Reading an antibody interface on a Plasmodium ubiquitin-like domain

A proline, flanked by an aspartate and a leucine, offers its nonpolar ring from a loop of the target, a ubiquitin-like domain-containing protein from Plasmodium. The binder facing it is an antibody Fv. All structures and binding outcomes here are computer predictions, not measurements.

Target: MAHFFKGSISLPMEEDKKNKNIENEEQIKILFHLPNGDIETVYENLSIEVGYLKLKLSKSLQKPYDKFNLLYNNNIMIDPLSIIDIIKAKRESIDIYVNFIE

Starting Fv: VH: QVQLVQSGAEVKKPGSSVKVSCKASGYIFDLLVISWVRQAPGQGLEWMGRIIIYSDRTNYAQKFQGRVTITADKSTSTAYMELSSLRSEDTAVYYCARTDLRKPSGRALDYWGQGTTVTVSS VL: QSVLTQPPSASGTPGQRVTISCSGSSSNTGPPYINWYQQLPGTAPKLLIYDNNKRPRGVPDRFSGSKSGTSASLAISGLQSEDEADYYCAAFDVSLGAWVFGGGIKLTVL

Predicted complex (target, then binder):
Amino acid sequence: MAHFFKGSISLPMEEDKKNKNIENEEQIKILFHLPNGDIETVYENLSIEVGYLKLKLSKSLQKPYDKFNLLYNNNIMIDPLSIIDIIKAKRESIDIYVNFIE
Amino acid sequence: QVQLVQSGAEVKKPGSSVKVSCKASGYIFDLLVISWVRQAPGQGLEWMGRIIIYSDRTNYAQKFQGRVTITADKSTSTAYMELSSLRSEDTAVYYCARTDLRKPSGRALDYWGQGTTVTVSS
Amino acid sequence: QSVLTQPPSASGTPGQRVTISCSGSSSNTGPPYINWYQQLPGTAPKLLIYDNNKRPRGVPDRFSGSKSGTSASLAISGLQSEDEADYYCAAFDVSLGAWVFGGGIKLTVL
Repeated sequence: MAHFFKGSISLPMEEDKKNKNIENEEQIKILFHLPNGDIETVYENLSIEVGYLKLKLSKSLQKPYDKFNLLYNNNIMIDPLSIIDIIKAKRESIDIYVNFIE
Repeated sequence: QVQLVQSGAEVKKPGSSVKVSCKASGYIFDLLVISWVRQAPGQGLEWMGRIIIYSDRTNYAQKFQGRVTITADKSTSTAYMELSSLRSEDTAVYYCARTDLRKPSGRALDYWGQGTTVTVSS
Repeated sequence: QSVLTQPPSASGTPGQRVTISCSGSSSNTGPPYINWYQQLPGTAPKLLIYDNNKRPRGVPDRFSGSKSGTSASLAISGLQSEDEADYYCAAFDVSLGAWVFGGGIKLTVL
């Protein structure tokens, strides 16, 4: 699978319009359990796709996108699915485990 | 064996709509993502949108937002793409293409339908 | 929005090696994987390379892919007349949930 992200001024403006539409969507608190035991907490729209979630986390952790997986209930989260597709129901928070790949 | 068979060619007038079908066989339909890609004469490939069959969720390219609707019928293993408010520049070959969620690549468009020619003319 | 740029055309002679390029957008945060599609005249596109350098079953090993930073390449060795086709690079933009195609490159075999 291949992914591109946009960081340009025009891209953030278009993404801001989409993000403003997403702003009307429900958010969920995510607790990322890192391999060292630390927990990183973020808030994301339920509609976020796993691939985008990974890209954001990749930047935050300075860990290459293709060098980790995300797990929910011991299952690898499949990239084209969104959070709501995986968890099946709205929740206040969820625990996602990060598994580094060497 | 995977097959994607599309509906036949269409000739449409400006302002009308077209609905193209894409019947999948040989795989578990619920585990597919069906994308729609068009190609105007002499032009490149242009992704229009997709439907994730498992979740019935859609994503559309911004250019087509508001004019395209992608749906699926699990009982017939058939995806549909409807494009409304047709204009002459919508004249193109429309392809469906699949991604199988079980494959290691997970996202490749690894099988394509034969294409459906849609001609929009007065 | 991600952009994939390809030269509009390339040519080679039978038996030679040709390399077709694909450049990403200005962002280094794009997805790590590039796919390549071959479109023979009058036919649907066919997956040629996925995940930068992997070949689907049935694709000859004279087709190879590579990626370095924001640049990707498709190499065709032992060029044959049936390799005359349009070639597209593609990447998935995870922020949009959308595929992005390069503009395509017409390969002529002389």

Numbering is sequential along each chain, making that proline target Pro80. Each round alters the running best, initially the starting Fv.

Q: How does heavy-chain p.Ile28Thr/p.Arg107Tyr fare?

A: It ranks better and becomes the running best. In CDR-H3, Arg107 forms a salt bridge with target Asp79; tyrosine instead hydrogen-bonds to that residue's backbone and lies against both it and Pro80. The pose shifts, and heavy-chain Ile52 leaves Pro80. Position 28 in CDR-H1 makes no steady contact either way, so the tyrosine is the likelier contributor, though neither change is tested alone.

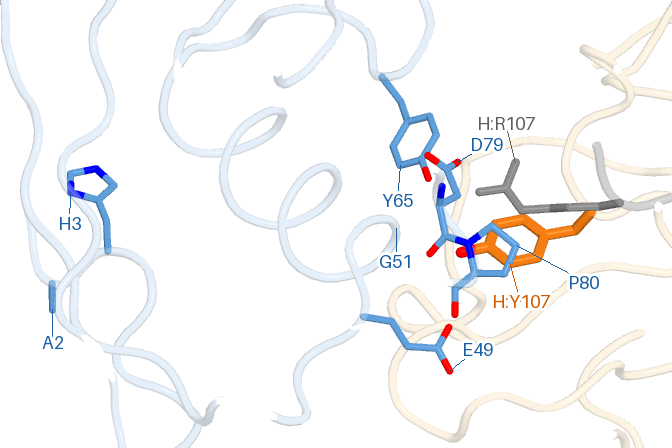
Heavy-chain p.Arg107Tyr near target Glu49, Asp79 and Pro80, with the old side chain gray, the new orange and target residues blue. Throughout, dashed lines are the polar contacts of just the one model drawn; the description keeps to bonds found in a majority of the models.

Q: What follows from light-chain p.Pro32Phe/p.Tyr33His?

A: Predicted affinity is far lower, and the pair is dropped. In CDR-L1, Pro32 rests against target Tyr65, and Tyr33 against target Tyr65 and Asp66. The variant has no reliable pose, so disruption of this patch is only an inference.

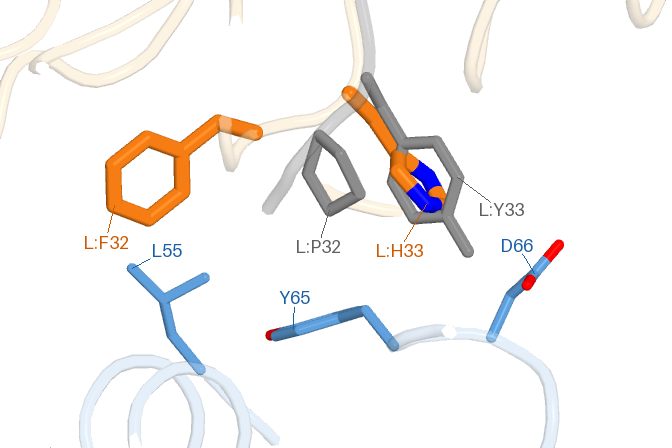
Light-chain p.Pro32Phe/p.Tyr33His, overlaid on the earlier pose beside target Leu55, Tyr65 and Asp66.

Q: And light-chain p.Pro31Phe?

A: The ranking is about level, so the running best stays. This CDR-L1 proline touches target Tyr65, whereas phenylalanine finds no steady partner in a shifted pose. That particular contact appears dispensable.

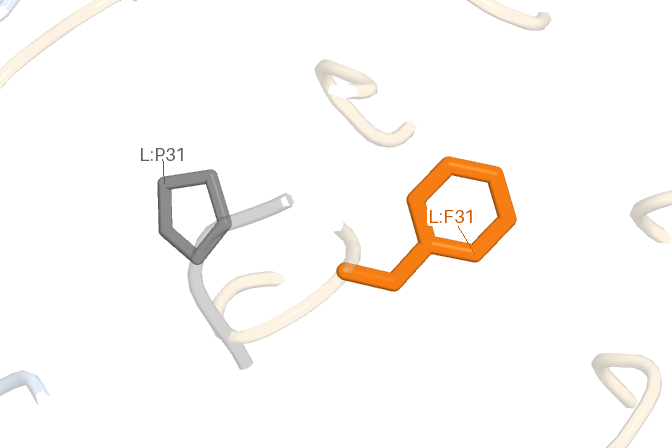
Light-chain p.Pro31Phe, with the old binder overlaid on the new pose.

Q: Where does heavy-chain p.Arg50Trp/p.Leu101Ser rank?

A: Far worse, and it is set aside. Arg50 in CDR-H2 pairs with target Glu49, and Leu101 in CDR-H3 covers target Pro80. The variant cannot be placed confidently; losing the charge, the nonpolar cover or both could be responsible.

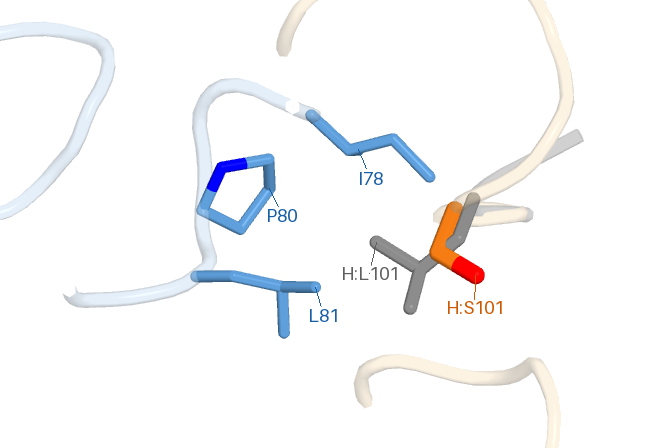
Heavy-chain p.Leu101Ser, overlaid on the earlier pose near target Ile78, Pro80 and Leu81.

Q: What about heavy-chain p.Tyr54Ile with light-chain p.Gly97Ser?

A: The pair comes out far ahead in the prediction and is carried forward. In CDR-H2, isoleucine gives up tyrosine's hydrogen bond to target Lys88 and only grazes Leu81, where the ring had rested. In CDR-L3, serine hydrogen-bonds to target Glu49, which glycine scarcely reached. As the pose shifts, heavy-chain Tyr107 and light-chain Phe92 also meet Glu49, the tyrosine through a hydrogen bond. Fuller engagement of this glutamate may explain the gain, but the two changes are not separated.

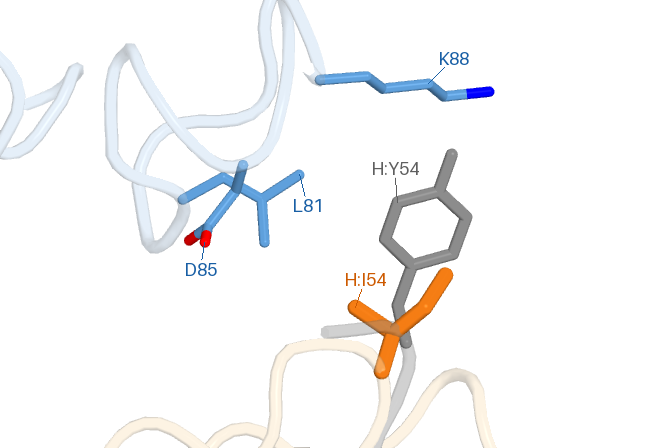
Heavy-chain p.Tyr54Ile near target Leu81, Asp85 and Lys88.

Q: How does heavy-chain p.Val33Ile with light-chain p.Pro32Gly compare?

A: It ranks far worse and is discarded. Val33 in CDR-H1 only brushes target Pro80, while light-chain Pro32 contacts target Tyr65. No dependable pose emerges. Glycine may loosen CDR-L1, or isoleucine may crowd its surroundings.

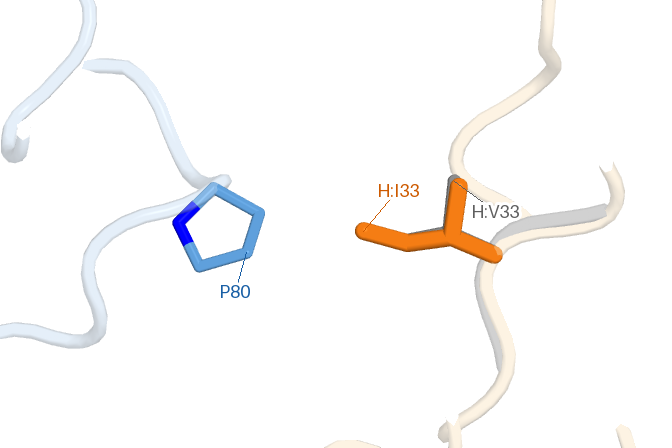
Heavy-chain p.Val33Ile, overlaid on the earlier pose beside target Pro80.

Q: What does heavy-chain p.Arg57Phe do?

A: It lowers predicted affinity sharply, so arginine stays. This CDR-H2 residue forms a salt bridge with target Asp85, which an uncharged ring cannot replace. That is the likely cost, although the variant's pose is uncertain.

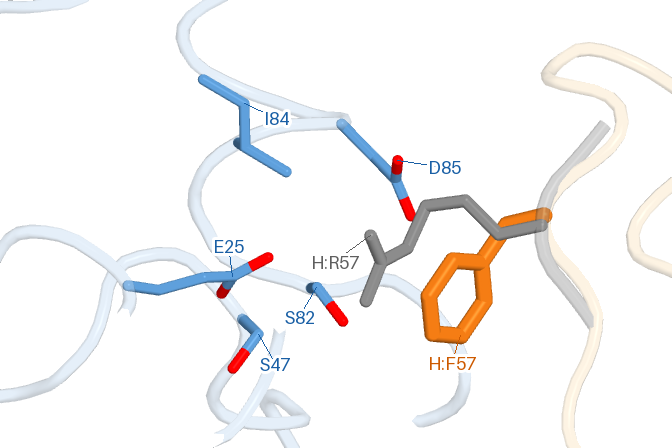
Heavy-chain p.Arg57Phe, overlaid on the earlier pose near target Ser82, Ile84 and Asp85.

Q: How does heavy-chain p.Tyr107Trp turn out?

A: It falls far behind in the prediction, and tyrosine remains. Tryptophan still covers target Asp79 and Pro80, but loses the Glu49 contacts and the hydrogen bond to the Asp79 backbone. Heavy-chain Leu101 also leaves target Ile78, and light-chain Phe92 leaves Glu49. The larger ring probably forces a less snug pose.

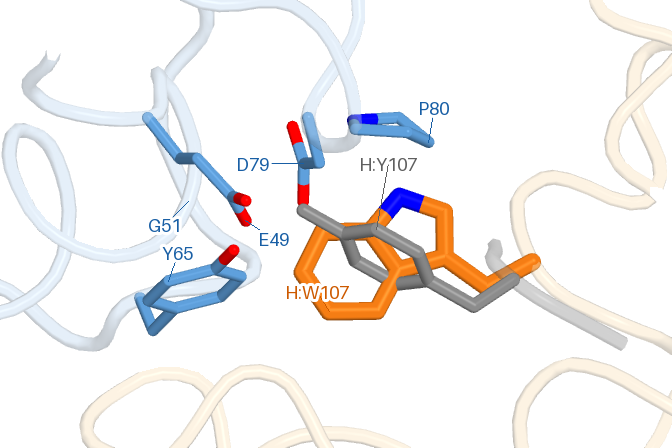
Heavy-chain p.Tyr107Trp among target Glu49, Asp79 and Pro80.

Q: What comes of light-chain p.Pro32Leu/p.Ser97Asp?

A: It ranks far worse, and neither change is kept. With no trustworthy pose, two explanations remain open. Leucine may disturb proline's fit against target Tyr65, and aspartate may repel target Glu49, to which serine donated a hydrogen bond.

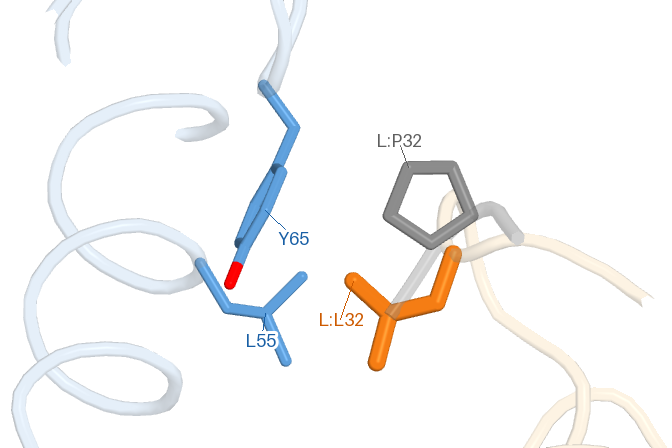
Light-chain p.Pro32Leu near target Leu55 and Tyr65.

Q: And light-chain p.Phe92Tyr/p.Ser97Gly?

A: Predicted affinity is much lower; the running best holds. Tyr92 in CDR-L3 keeps its contact with target Glu49 and adds a hydrogen bond, but glycine forfeits serine's, and heavy-chain Tyr107 lets go of Glu49. The shifted pose brings heavy-chain Ile52 onto target Leu81 and heavy-chain Arg57 onto target Ile84, apparently without compensating.

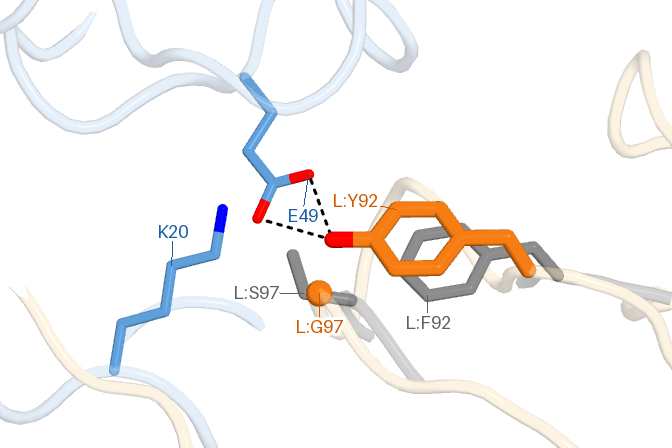
Light-chain p.Phe92Tyr/p.Ser97Gly with target Lys20 and Glu49.

Q: Where does light-chain p.Gly30Asp/p.Ser97Gly land?

A: Behind in the prediction, so it is not adopted. Gly30 in CDR-L1 hardly reaches target Leu55; aspartate leans on it and forms a salt bridge with target Lys59. However, the pose moves, and target Glu49 loses both the serine's hydrogen bond and light-chain Phe92. Together with the previous round, this suggests that light-chain Ser97 matters, without isolating it.

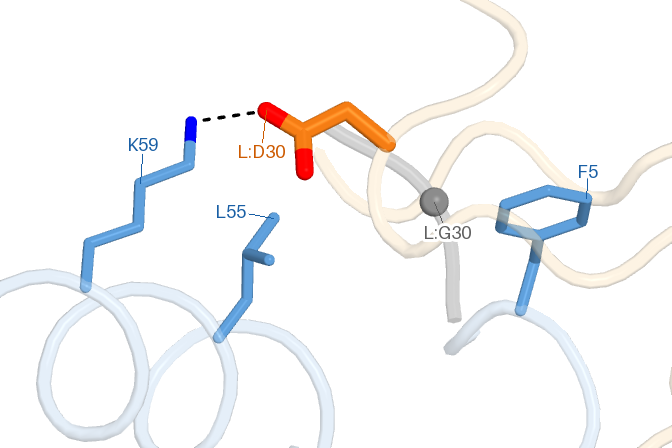
Light-chain p.Gly30Asp near target Leu55 and Lys59.

Q: What is the effect of heavy-chain p.Ser55Tyr?

A: The design ranks far worse, and serine is retained. In CDR-H2, serine hydrogen-bonds to target Asp85. Tyrosine lies against target Leu81 and Asp85 but bonds to the backbone of Pro12 instead. Heavy-chain Ile52 gains Leu81, while light-chain Val94 loses target Leu55. The extra bulk seems to displace the binder and sacrifice a useful bond.

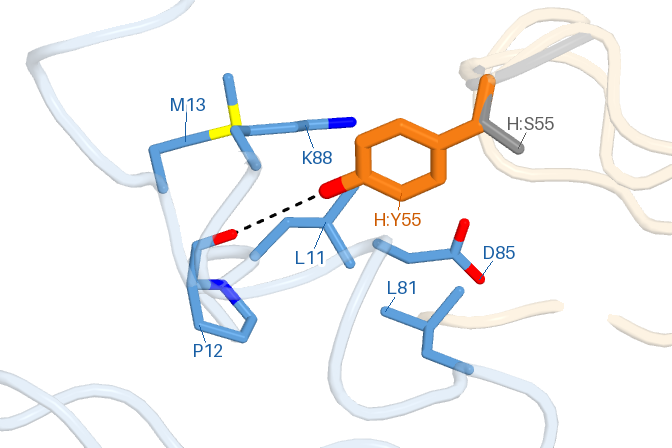
Heavy-chain p.Ser55Tyr near target Pro12, Leu81 and Asp85, with the old binder overlaid on the new pose.

Q: How does heavy-chain p.Arg57Gly fare?

A: Predicted affinity is far lower, and the change is dropped. No pose is convincing. Glycine, like phenylalanine earlier, cannot pair with target Asp85, so the shared outcome points to the missing salt bridge more than to the replacement's size.

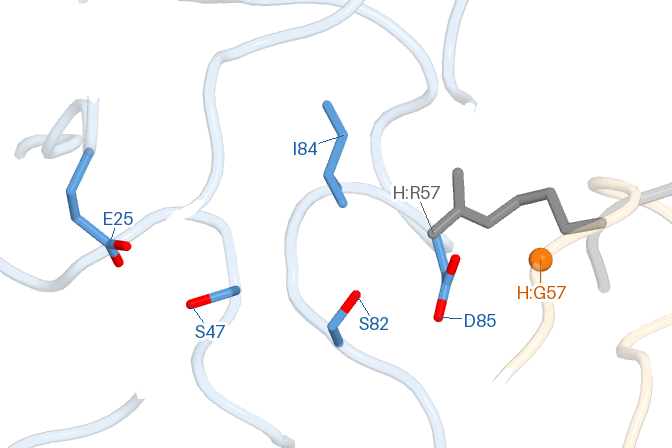
Heavy-chain p.Arg57Gly beside target Ser82, Ile84 and Asp85.

Q: What about heavy-chain p.Arg50Lys?

A: It comes out far behind in the prediction, leaving arginine in place. Lysine preserves the salt bridge to target Glu49, but the pose shifts and heavy-chain Tyr107 no longer presses against that glutamate. The contacts hardly explain so large a drop; arginine's broad, flat charged group may provide a geometry that lysine cannot.

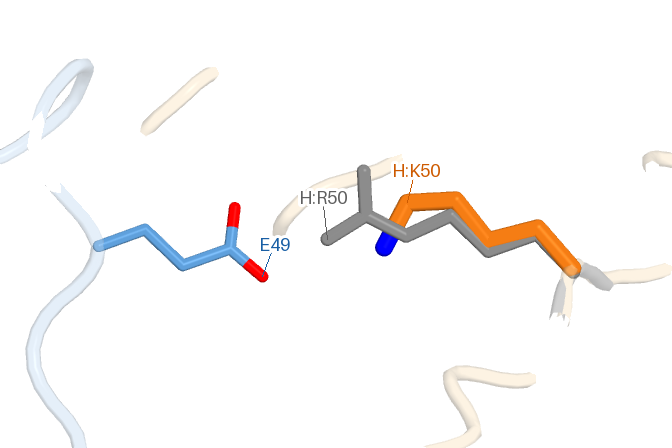
Heavy-chain p.Arg50Lys at target Glu49, with the old binder overlaid on the new pose.

Q: What follows from light-chain p.Val94Tyr?

A: Predicted affinity is higher, making this the running best. Valine in CDR-L3 sits on the target's helical Gly51, Tyr52 and Leu55. Tyrosine keeps these, reaches Glu49 and hydrogen-bonds to target Tyr65, so its length and hydroxyl plausibly suit the spot. In the adjusted pose, heavy-chain Ile54 meets target Met13 and heavy-chain Arg57 settles against target Asp85. Heavy-chain Tyr107 gains target Ile78 while losing Glu49 and its bond to the Asp79 backbone, so those contacts seem replaceable.

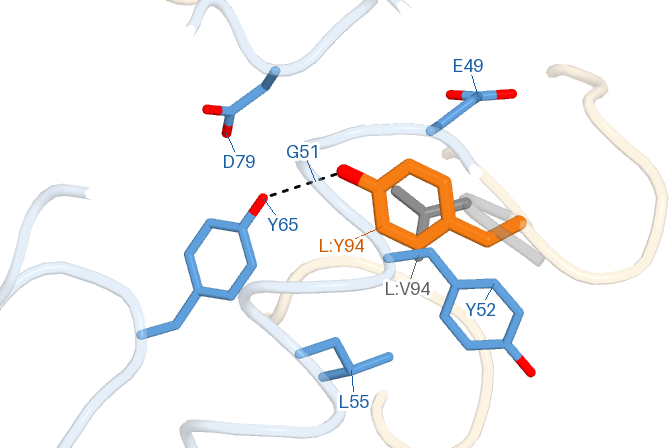
Light-chain p.Val94Tyr among target Glu49, Gly51, Tyr52, Leu55 and Tyr65, with the old binder overlaid on the new pose.

Q: How does heavy-chain p.Ile54Leu with light-chain p.Pro32Tyr compare?

A: It ranks far worse and is not kept. Leucine loses target Met13 and merely skims Leu81, while tyrosine loses proline's contact with target Tyr65. In the shifted heavy chain, Ser55 and Arg57 lose hydrogen bonds to target Asp85 and Ser82 respectively, and Tyr107 trades target Ile78 for a bond to Glu49. Either change could drive this rearrangement.

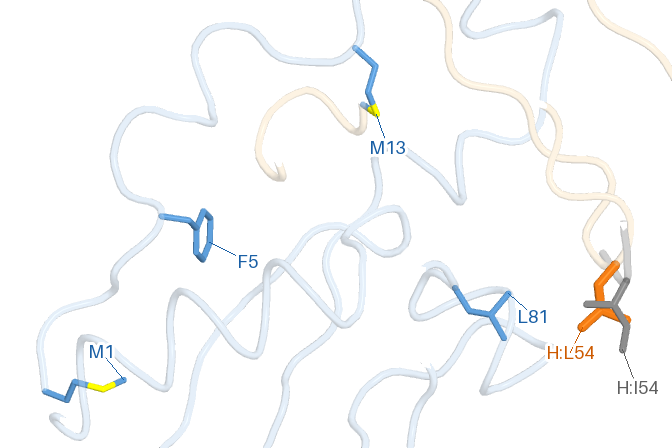
Heavy-chain p.Ile54Leu near target Met13 and Leu81.

The overall best carries heavy-chain p.Ile28Thr/p.Tyr54Ile/p.Arg107Tyr and light-chain p.Val94Tyr/p.Gly97Ser. It ranks far better than the start, with a confidently modelled interface.

Final Fv: VH: QVQLVQSGAEVKKPGSSVKVSCKASGYTFDLLVISWVRQAPGQGLEWMGRIIIISDRTNYAQKFQGRVTITADKSTSTAYMELSSLRSEDTAVYYCARTDLRKPSGYALDYWGQGTTVTVSS VL: QSVLTQPPSASGTPGQRVTISCSGSSSNTGPPYINWYQQLPGTAPKLLIYDNNKRPRGVPDRFSGSKSGTSASLAISGLQSEDEADYYCAAFDYSLSAWVFGGGIKLTVL

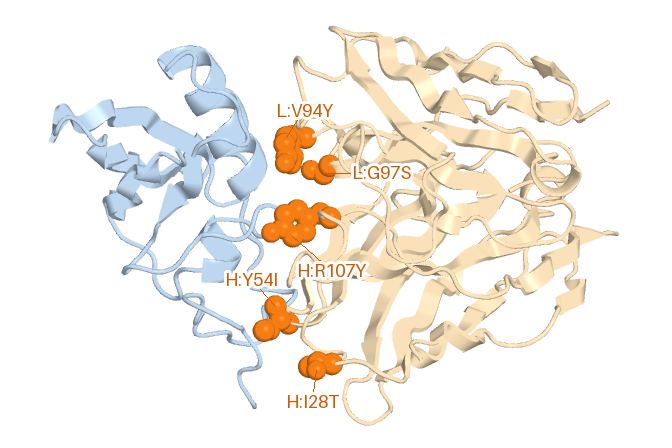
The final complex, with the target pale blue, the binder pale orange and side chains that differ from the start as orange spheres.

The predictions favor a binder that meets the target's acids with arginines: heavy-chain Arg50 at Glu49, and heavy-chain Arg57 at Asp85, backed by the small hydroxyl side chain of heavy-chain Ser55. Over the target loop from Ile78 to Pro80, they favor nonpolar heavy-chain Leu101 and aromatic heavy-chain Tyr107. Light-chain Tyr94 spans the helical patch and reaches target Tyr65, where light-chain Pro32 and Tyr33 also rest. Support for those two, for light-chain Phe92 and Ser97, and for heavy-chain Ile54 and Leu101 comes only from paired changes.

The predictions disfavor replacing either arginine, even with lysine at heavy-chain position 50, and adding bulk at heavy-chain positions 55 or 107. Every pair that replaces light-chain Pro32 or Ser97 also ranks worse, even when it gains contacts elsewhere.